Biochemist: The target is the R.RsaI endonuclease.
Target sequence: MTTDKSKQDVLSWNVKRIATALKITPEEVRQYFTDGRRVSFVLERRLASEVLLGKITGDEGAGYDIVDKDGHKWEVRSITKDGIYFSPSYMVGSGRKFNEEGFLKKLKEVEGYIAADVESFPDVPFWMVPSMQVLRWWKSGKLGTITKVSRKTALKLLNP
Starting binder: QEDKQELIELILIAIFIIKDLIKQYKKAKGGDGEDSEKFPKKLKKRMKRLMKILEELIEELENQ

Backbone model:
Amino acid sequence: MTTDKSKQDVLSWNVKRIATALKITPEEVRQYFTDGRRVSFVLERRLASEVLLGKITGDEGAGYDIVDKDGHKWEVRSITKDGIYFSPSYMVGSGRKFNEEGFLKKLKEVEGYIAADVESFPDVPFWMVPSMQVLRWWKSGKLGTITKVSRKTALKLLNP
Amino acid sequence: QEDKQELIELILIAIFIIKDLIKQYKKAKGGDGEDSEKFPKKLKKRMKRLMKILEELIEELENQ
Repeated sequence: MTTDKSKQDVLSWNVKRIATALKITPEEVRQYFTDGRRVSFVLERRLASEVLLGKITGDEGAGYDIVDKDGHKWEVRSITKDGIYFSPSYMVGSGRKFNEEGFLKKLKEVEGYIAADVESFPDVPFWMVPSMQVLRWWKSGKLGTITKVSRKTALKLLNP
Repeated sequence: QEDKQELIELILIAIFIIKDLIKQYKKAKGGDGEDSEKFPKKLKKRMKRLMKILEELIEELENQ
């Protein structure tokens, strides 16, 4: 049993510096950071290097996004306007099917999920959610039928 | 070392914005064969500018 369900911290970006460097508007910078599929590479890189003191996996087939300094594996997910999925990425998207056995197997393989609220850019809060906590949410019906939850629900779960 | 990491971050952002612009360009050209010339031309101009910035960032990273 852990004494904490989730730990929170914040990653921040300097919008003006990015916009100036790329000769784009601050609004364009925000659009990039609130799109969960695009932002994940930048987010994962910073989480790995600055927070977990580890490295990003170079193998897409590895099934996890980060290996921390202790060898523990993490999945990174963005909370967008459309919410968040607490499942392997190959189960996410149009035409994809949720598979409970695969979901549960992933929870045994990783230490947890890192959920980052990209809608709060440029100050993006993130939570490190242990696999056991994700499992408890699943068993109690808090993640729906396919582990997708709205942003409002996700924030409630992360800030009990 | 922080300067190098910041350059890599900017490069990644530029690449993904360019990929978005390519996607939008393909959508604007569509399969219908009709050509609304203003919007695709604006996208090409933005892509060229951002690609030049990307080239400059990569060159700066190589000099680190």

Structural biologist: Every structure and binding outcome here is computed, and none comes from a measurement.

Biochemist: The first design has F16M and D20N. In the binder's first helix, Phe16 rests against target Tyr32, Arg38 and Phe41, while Asp20 forms a salt bridge with Arg38. Is binding up, down or flat?

Structural biologist: Up, in the prediction, so this becomes the template. Met16 trades target Phe41 for Phe33, Val39 and Val42. Asn20 gives up the salt bridge but hydrogen-bonds to target Asp35 and touches Tyr32 and Arg38. Flexible methionine may fit better than a rigid ring, though either mutation could be responsible.

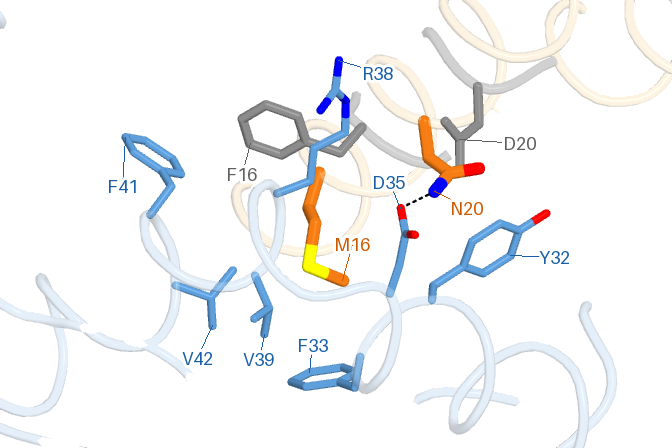
F16M and D20N near target Tyr32, Phe33, Asp35 and Arg38, with old side chains gray, new ones orange and target residues blue. These views use one predicted model apiece and draw its polar contacts as dashes; the discussion ignores those that don't recur across predictions.

Biochemist: In the second helix, binder Arg46 pairs with target Glu28, and Leu57 grazes target Leu22. Do R46P and L57G favour binding?

Structural biologist: They are predicted to disfavour it strongly, and no reliable complex emerges. Proline and glycine both destabilize helices, so the fold may suffer.

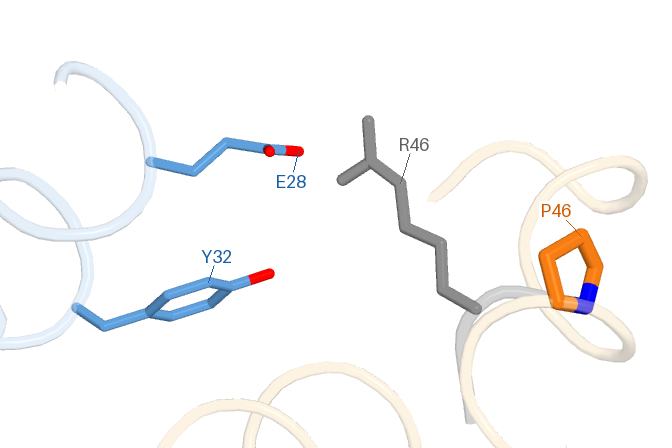
R46P, overlaid on the template's pose, near target Glu28 and Tyr32.

Biochemist: Binder Glu6 pairs with target Arg17, and Ile53 lies against target Leu22 and Lys23. A verdict on E6I with I53R?

Structural biologist: Decline, as modelled. Ile6 hardly reaches Arg17. Arg53 hydrogen-bonds to the backbone of target Ala21 but brings positive charge beside Lys23, and binder Ile13 and Met16 lose some packing. Repulsion may contribute, as may the lost salt bridge.

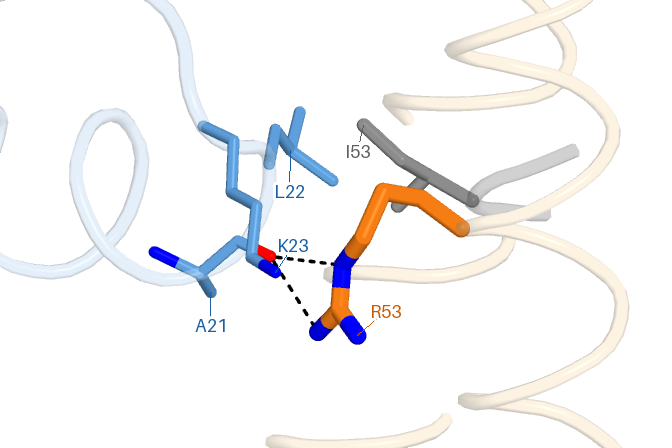
I53R beside target Ala21, Leu22 and Lys23.

Biochemist: Binder Ile13 nestles among target Ile18, Leu22, Phe33 and Val42, and Asn20 bonds to Asp35. Which way does binding move with I13A and N20K?

Structural biologist: Sharply downward in the prediction, with no dependable pose. Alanine probably leaves a hydrophobic hollow unfilled, and lysine would sit near target Arg37 and Arg38. Either could hurt.

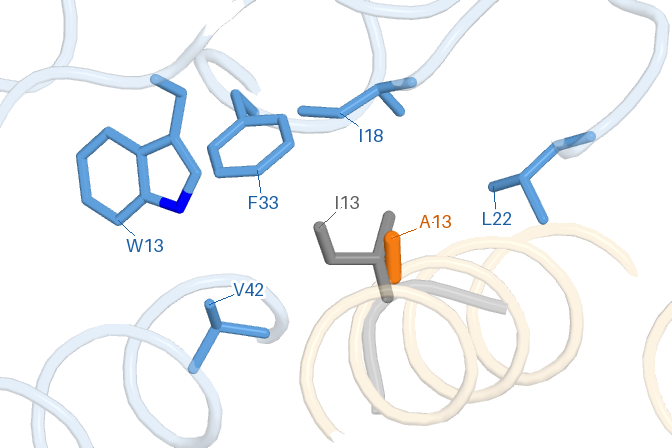
I13A, overlaid on the template's pose, among target Ile18, Leu22, Phe33 and Val42.

Biochemist: Binder Glu9 hydrogen-bonds to target Trp13 and pairs with the target's Arg46, while Leu50 touches target Leu22. Up, down or flat for E9R with L50V?

Structural biologist: Predicted to be about flat, so the template stays. Arg9 approaches the like charge of target Arg46 but finds a salt bridge with target Glu50, which may compensate. Val50 makes no lasting contact, and binder Asn20 loses its bond to Asp35.

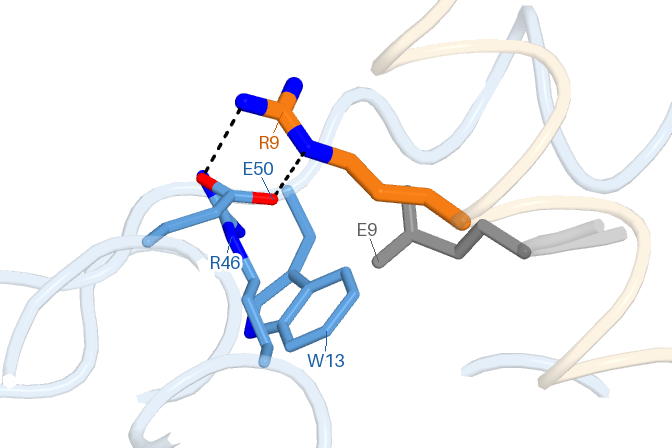
E9R near target Trp13, Arg46 and Glu50.

Biochemist: Do E6N and K19R favour binding? Binder Glu6 has its bridge to target Arg17, and Lys19 just brushes Arg38.

Structural biologist: They make little predicted difference. Asn6 still touches Arg17 without the charge pairing, and Arg19 leans on target Phe41. That bridge seems dispensable.

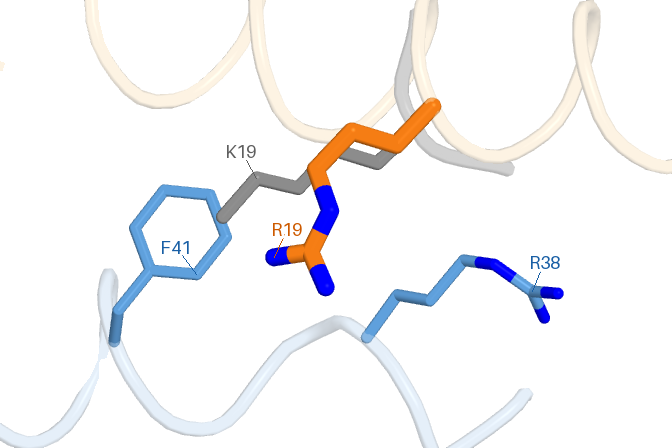
K19R near target Arg38 and Phe41.

Biochemist: Binder Leu12 lies against target Phe41 and Arg45, and binder Lys23 sits close to the like charge of target Arg38. A verdict on L12N with K23D?

Structural biologist: Improvement, by prediction, and this is the new template. Asn12 keeps the same neighbours, while Asp23 forms a salt bridge with Arg38. Binder Arg46 gains a hydrogen bond to target Tyr32, and Lys19 now lies against Arg38 despite their like charges. Turning repulsion into attraction is the likeliest explanation, though the mutations aren't tested separately.

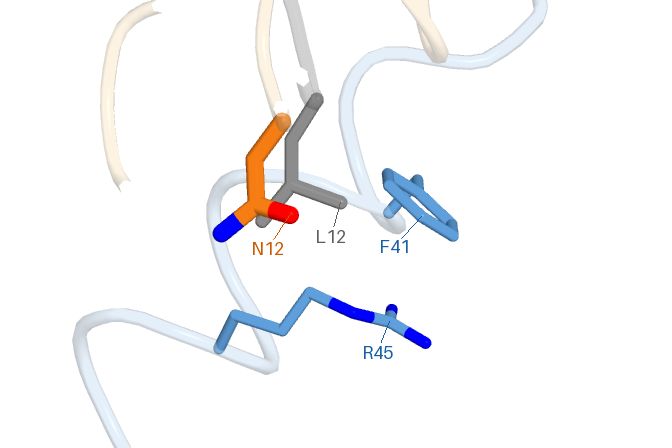
L12N beside target Phe41 and Arg45.

Biochemist: What direction for E6Y and I15R? Binder Glu6 still pairs with target Arg17, and Ile15 touches Phe41.

Structural biologist: No clear movement in computed binding. Tyr6 hydrogen-bonds to Arg17, including its backbone, perhaps replacing the bridge. Arg15 keeps the Phe41 contact but nears positively charged target Arg45.

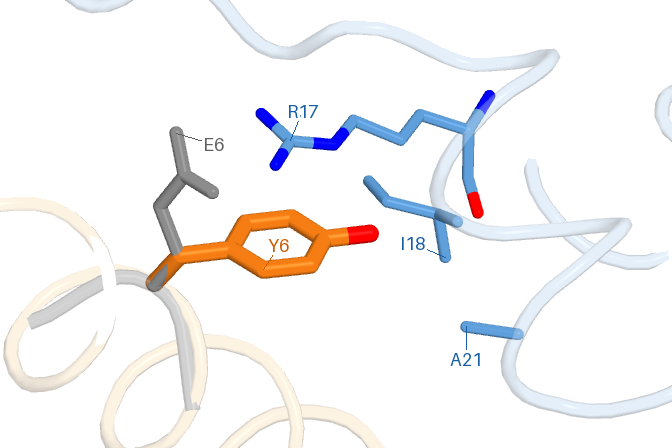
E6Y near target Arg17, Ile18 and Ala21.

Biochemist: Now I13T with Q24W. Binder Ile13 fills the hydrophobic hollow, while Gln24 only skims target Tyr32 and Arg37. Up, down or flat?

Structural biologist: Far down in the prediction, which cannot place the binder with confidence. Threonine would put a hydroxyl among nonpolar side chains. Together with the alanine design, that suggests position 13 needs hydrophobic bulk, although tryptophan could also interfere.

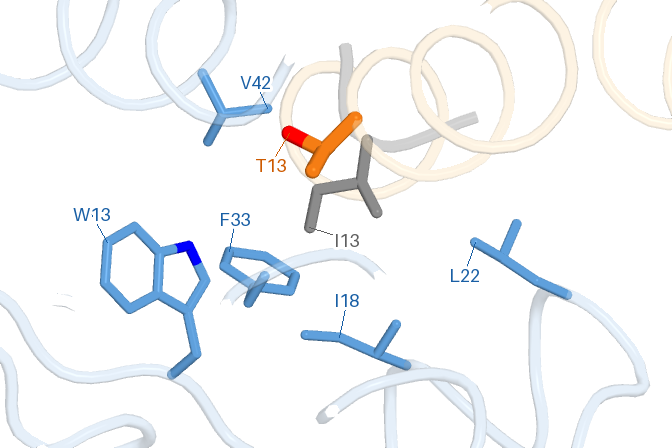
I13T, overlaid on the template's pose, among target Ile18, Leu22, Phe33 and Val42.

Biochemist: Binder Asn20 touches target Tyr32 and Arg37 and bonds to Asp35, whereas Ile22 has no regular target partner. Do N20L and I22L favour binding?

Structural biologist: They neither favour nor disfavour it appreciably in the model. Leu20 lies against Tyr32, Asp35, Arg37 and Arg38, so packing may substitute for the hydrogen bond. Binder Leu22 stays out of the interface.

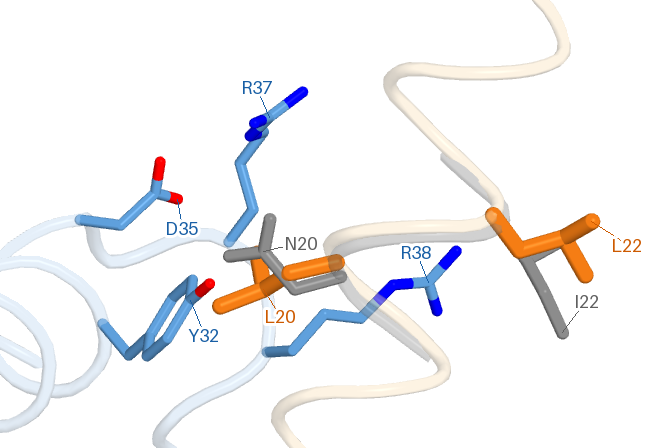
N20L and I22L, with target Tyr32, Asp35, Arg37 and Arg38.

Biochemist: A verdict on M16Y with D23Y? Binder Met16 contacts target Tyr32, Phe33, Arg38, Val39 and Val42, and Asp23 pairs with Arg38.

Structural biologist: Decline is the prediction. Tyr16 touches Tyr32, Arg38 and Phe41, as the original phenylalanine does, and misses Phe33 and the valines. Tyr23 finds no stable partner. The poorer fit and the missing bridge could both matter.

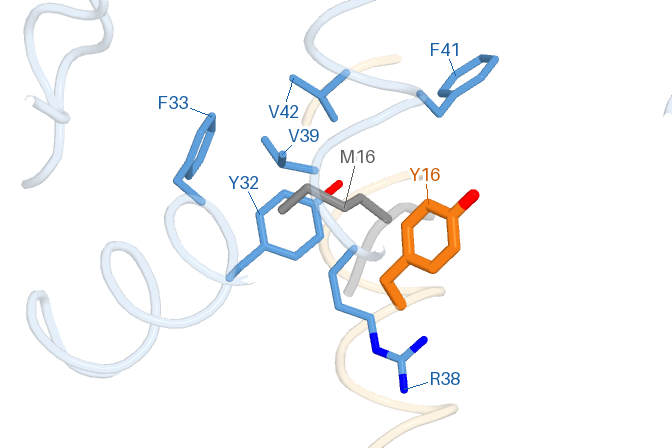
M16Y among target Tyr32, Phe33, Arg38, Val39, Phe41 and Val42.

Biochemist: Binder Asp23 bridges to target Arg38, while binder Arg46 pairs with target Glu28 and bonds to Tyr32. Which direction for D23E and R46K?

Structural biologist: Essentially no predicted change. Glu23 reaches both Arg37 and Arg38, and Lys46 keeps the Glu28 bridge without the Tyr32 bond. Charge seems to matter more than the exact side chain.

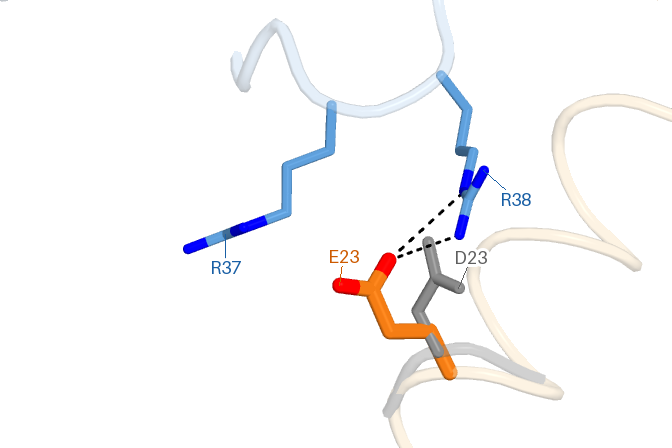
D23E beside target Arg37 and Arg38.

Biochemist: N20T and R46Y replace the binder's Asn20, bonded to target Asp35, and its Arg46, which holds Glu28 and Tyr32. Up, down or flat?

Structural biologist: Predicted binding is a long way down. Thr20 retains only Tyr32, and Tyr46 scarcely meets Glu28. Binder Asn12, Ile13 and Met16 also lose some packing. Removing polar links from both helices may loosen the whole interface.

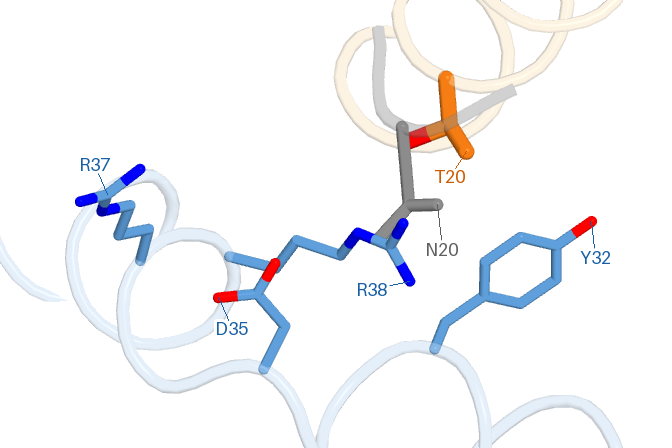
N20T near target Tyr32, Asp35, Arg37 and Arg38.

Biochemist: Do E9L and A14V favour binding? Binder Glu9 engages target Trp13 and Arg46, and Ala14 is only just in reach of target Leu22.

Structural biologist: They disfavour it heavily in the prediction, leaving no trustworthy pose. Since arginine is tolerated at position 9, I suspect valine crowds position 14, but this pair cannot establish that.

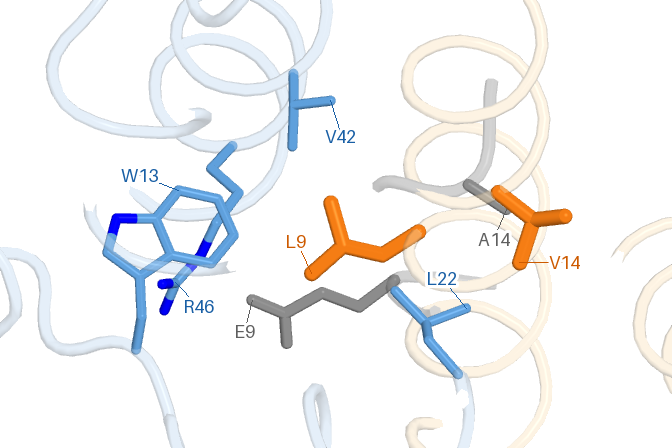
E9L and A14V, with target Trp13, Leu22, Val42 and Arg46.

Biochemist: Binder Leu50 and Ile53 both rest on target Leu22, with Ile53 also touching target Lys23. A verdict on L50A with I53F?

Structural biologist: Decline, and a large predicted one. Neither new residue keeps a consistent target contact, and binder Arg46 loses its bond to Tyr32. A smaller side chain beside a bulkier one may spoil the second helix's fit.

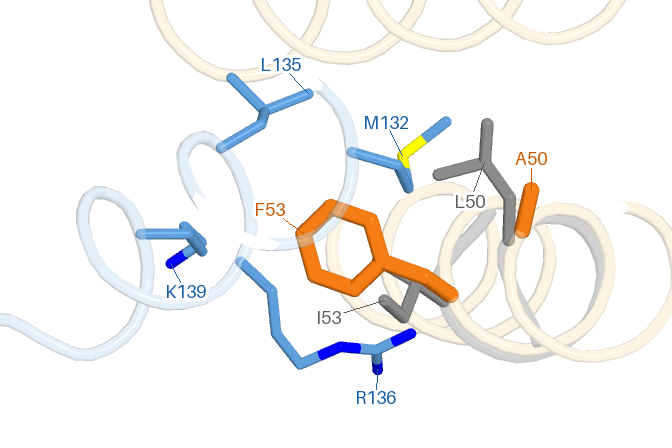
I53F and L50A, with the template overlaid on the new pose, and target Met132, Leu135, Arg136 and Lys139.

Biochemist: What direction for E6Q with R49Q? Binder Glu6 pairs with target Arg17, and Arg49 lightly touches target Lys23.

Structural biologist: Computed binding stays roughly level. Gln6 only grazes Arg17, and Gln49 has no persistent contact. Both positions look peripheral.

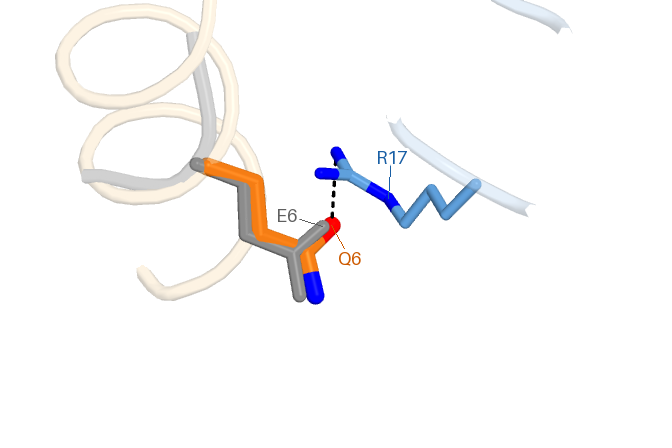
E6Q beside target Arg17.

Biochemist: A14V now comes with D23S. Binder Ala14 brushes target Leu22, and Asp23 bridges to Arg38. Up, down or flat?

Structural biologist: Steeply down, as predicted binding goes. Val14 presses on Leu22 while binder Ile13 loses contact with it. Ser23 hardly touches Arg38, and Asn20 loses its bond to Asp35. Both designs containing Val14 fare badly, which fits crowding, though the lost bridge may contribute here.

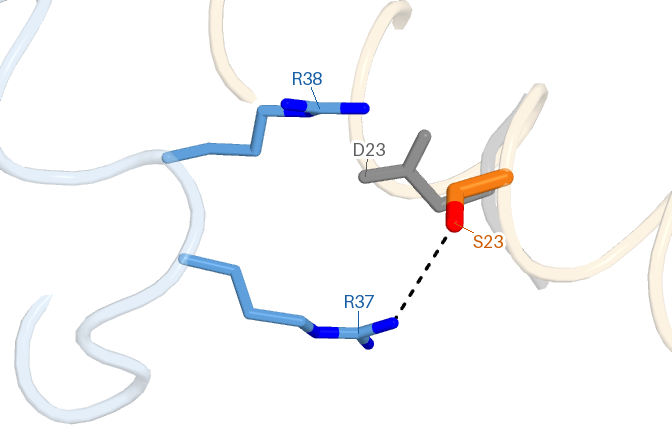
D23S near target Arg37 and Arg38.

Biochemist: Do E9A and I13V favour binding? Binder Glu9 holds target Trp13 and Arg46, and Ile13 contacts Ile18, Leu22, Phe33 and Val42.

Structural biologist: The model has them roughly neutral. Ala9 loses those polar links, and Val13 keeps its neighbours except Val42, while binder Ala14 settles against Leu22. Valine apparently supplies enough hydrophobic bulk, and Glu9 looks optional.

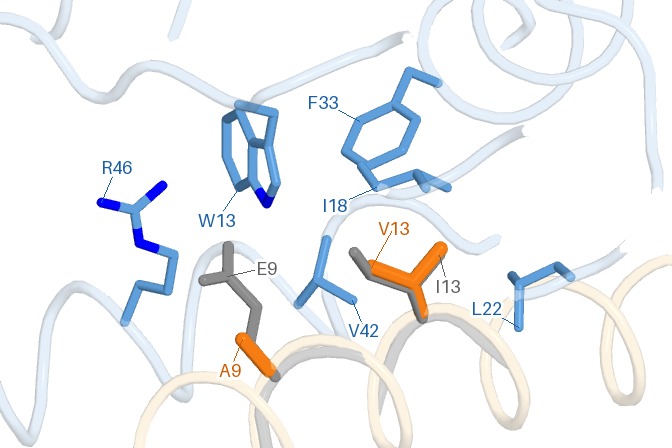
I13V and E9A, with target Trp13, Ile18, Leu22, Phe33, Val42 and Arg46.

Biochemist: Which design comes out best overall?

Structural biologist: The template carrying L12N, F16M, D20N and K23D. It is predicted to bind far better than the start, with a confidently modelled interface.
Its sequence: QEDKQELIELINIAIMIIKNLIDQYKKAKGGDGEDSEKFPKKLKKRMKRLMKILEELIEELENQ

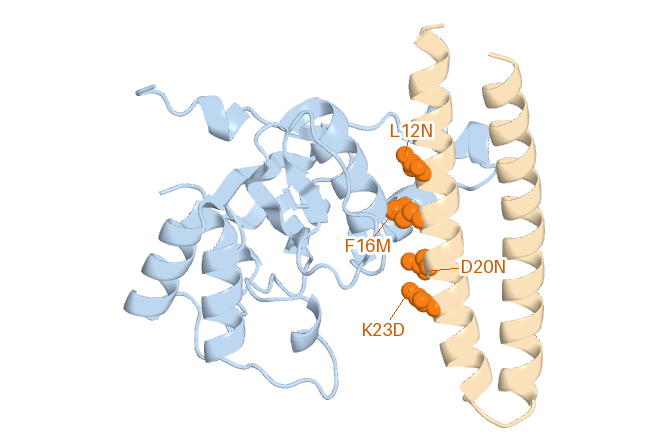
The whole final complex, with the target pale blue, the binder pale orange and the side chains that differ from the start as orange spheres.

Biochemist: So what does this target want from a binder?

Structural biologist: The predictions favour a hydrophobic centre with matched charges around it, although paired mutations make each assignment an inference. On the first helix, position 13 suits isoleucine or valine against target Ile18, Leu22 and Phe33, with Leu10 alongside. Position 16 suits methionine, which reaches target Phe33, Val39 and Val42 where the aromatic rings do not. Position 20 takes asparagine or leucine, and 23 an acid facing target Arg38. On the second helix, the models favour arginine or lysine at 46 for target Glu28, and isoleucine at 53 against target Leu22. Binder positions 6 and 9 accept several side chains despite their salt bridges.

The predictions argue against alanine or threonine at 13, valine at 14, lysine or threonine at 20, losing the charge at 23 or 46, arginine or phenylalanine at 53, and helix breakers in the second helix.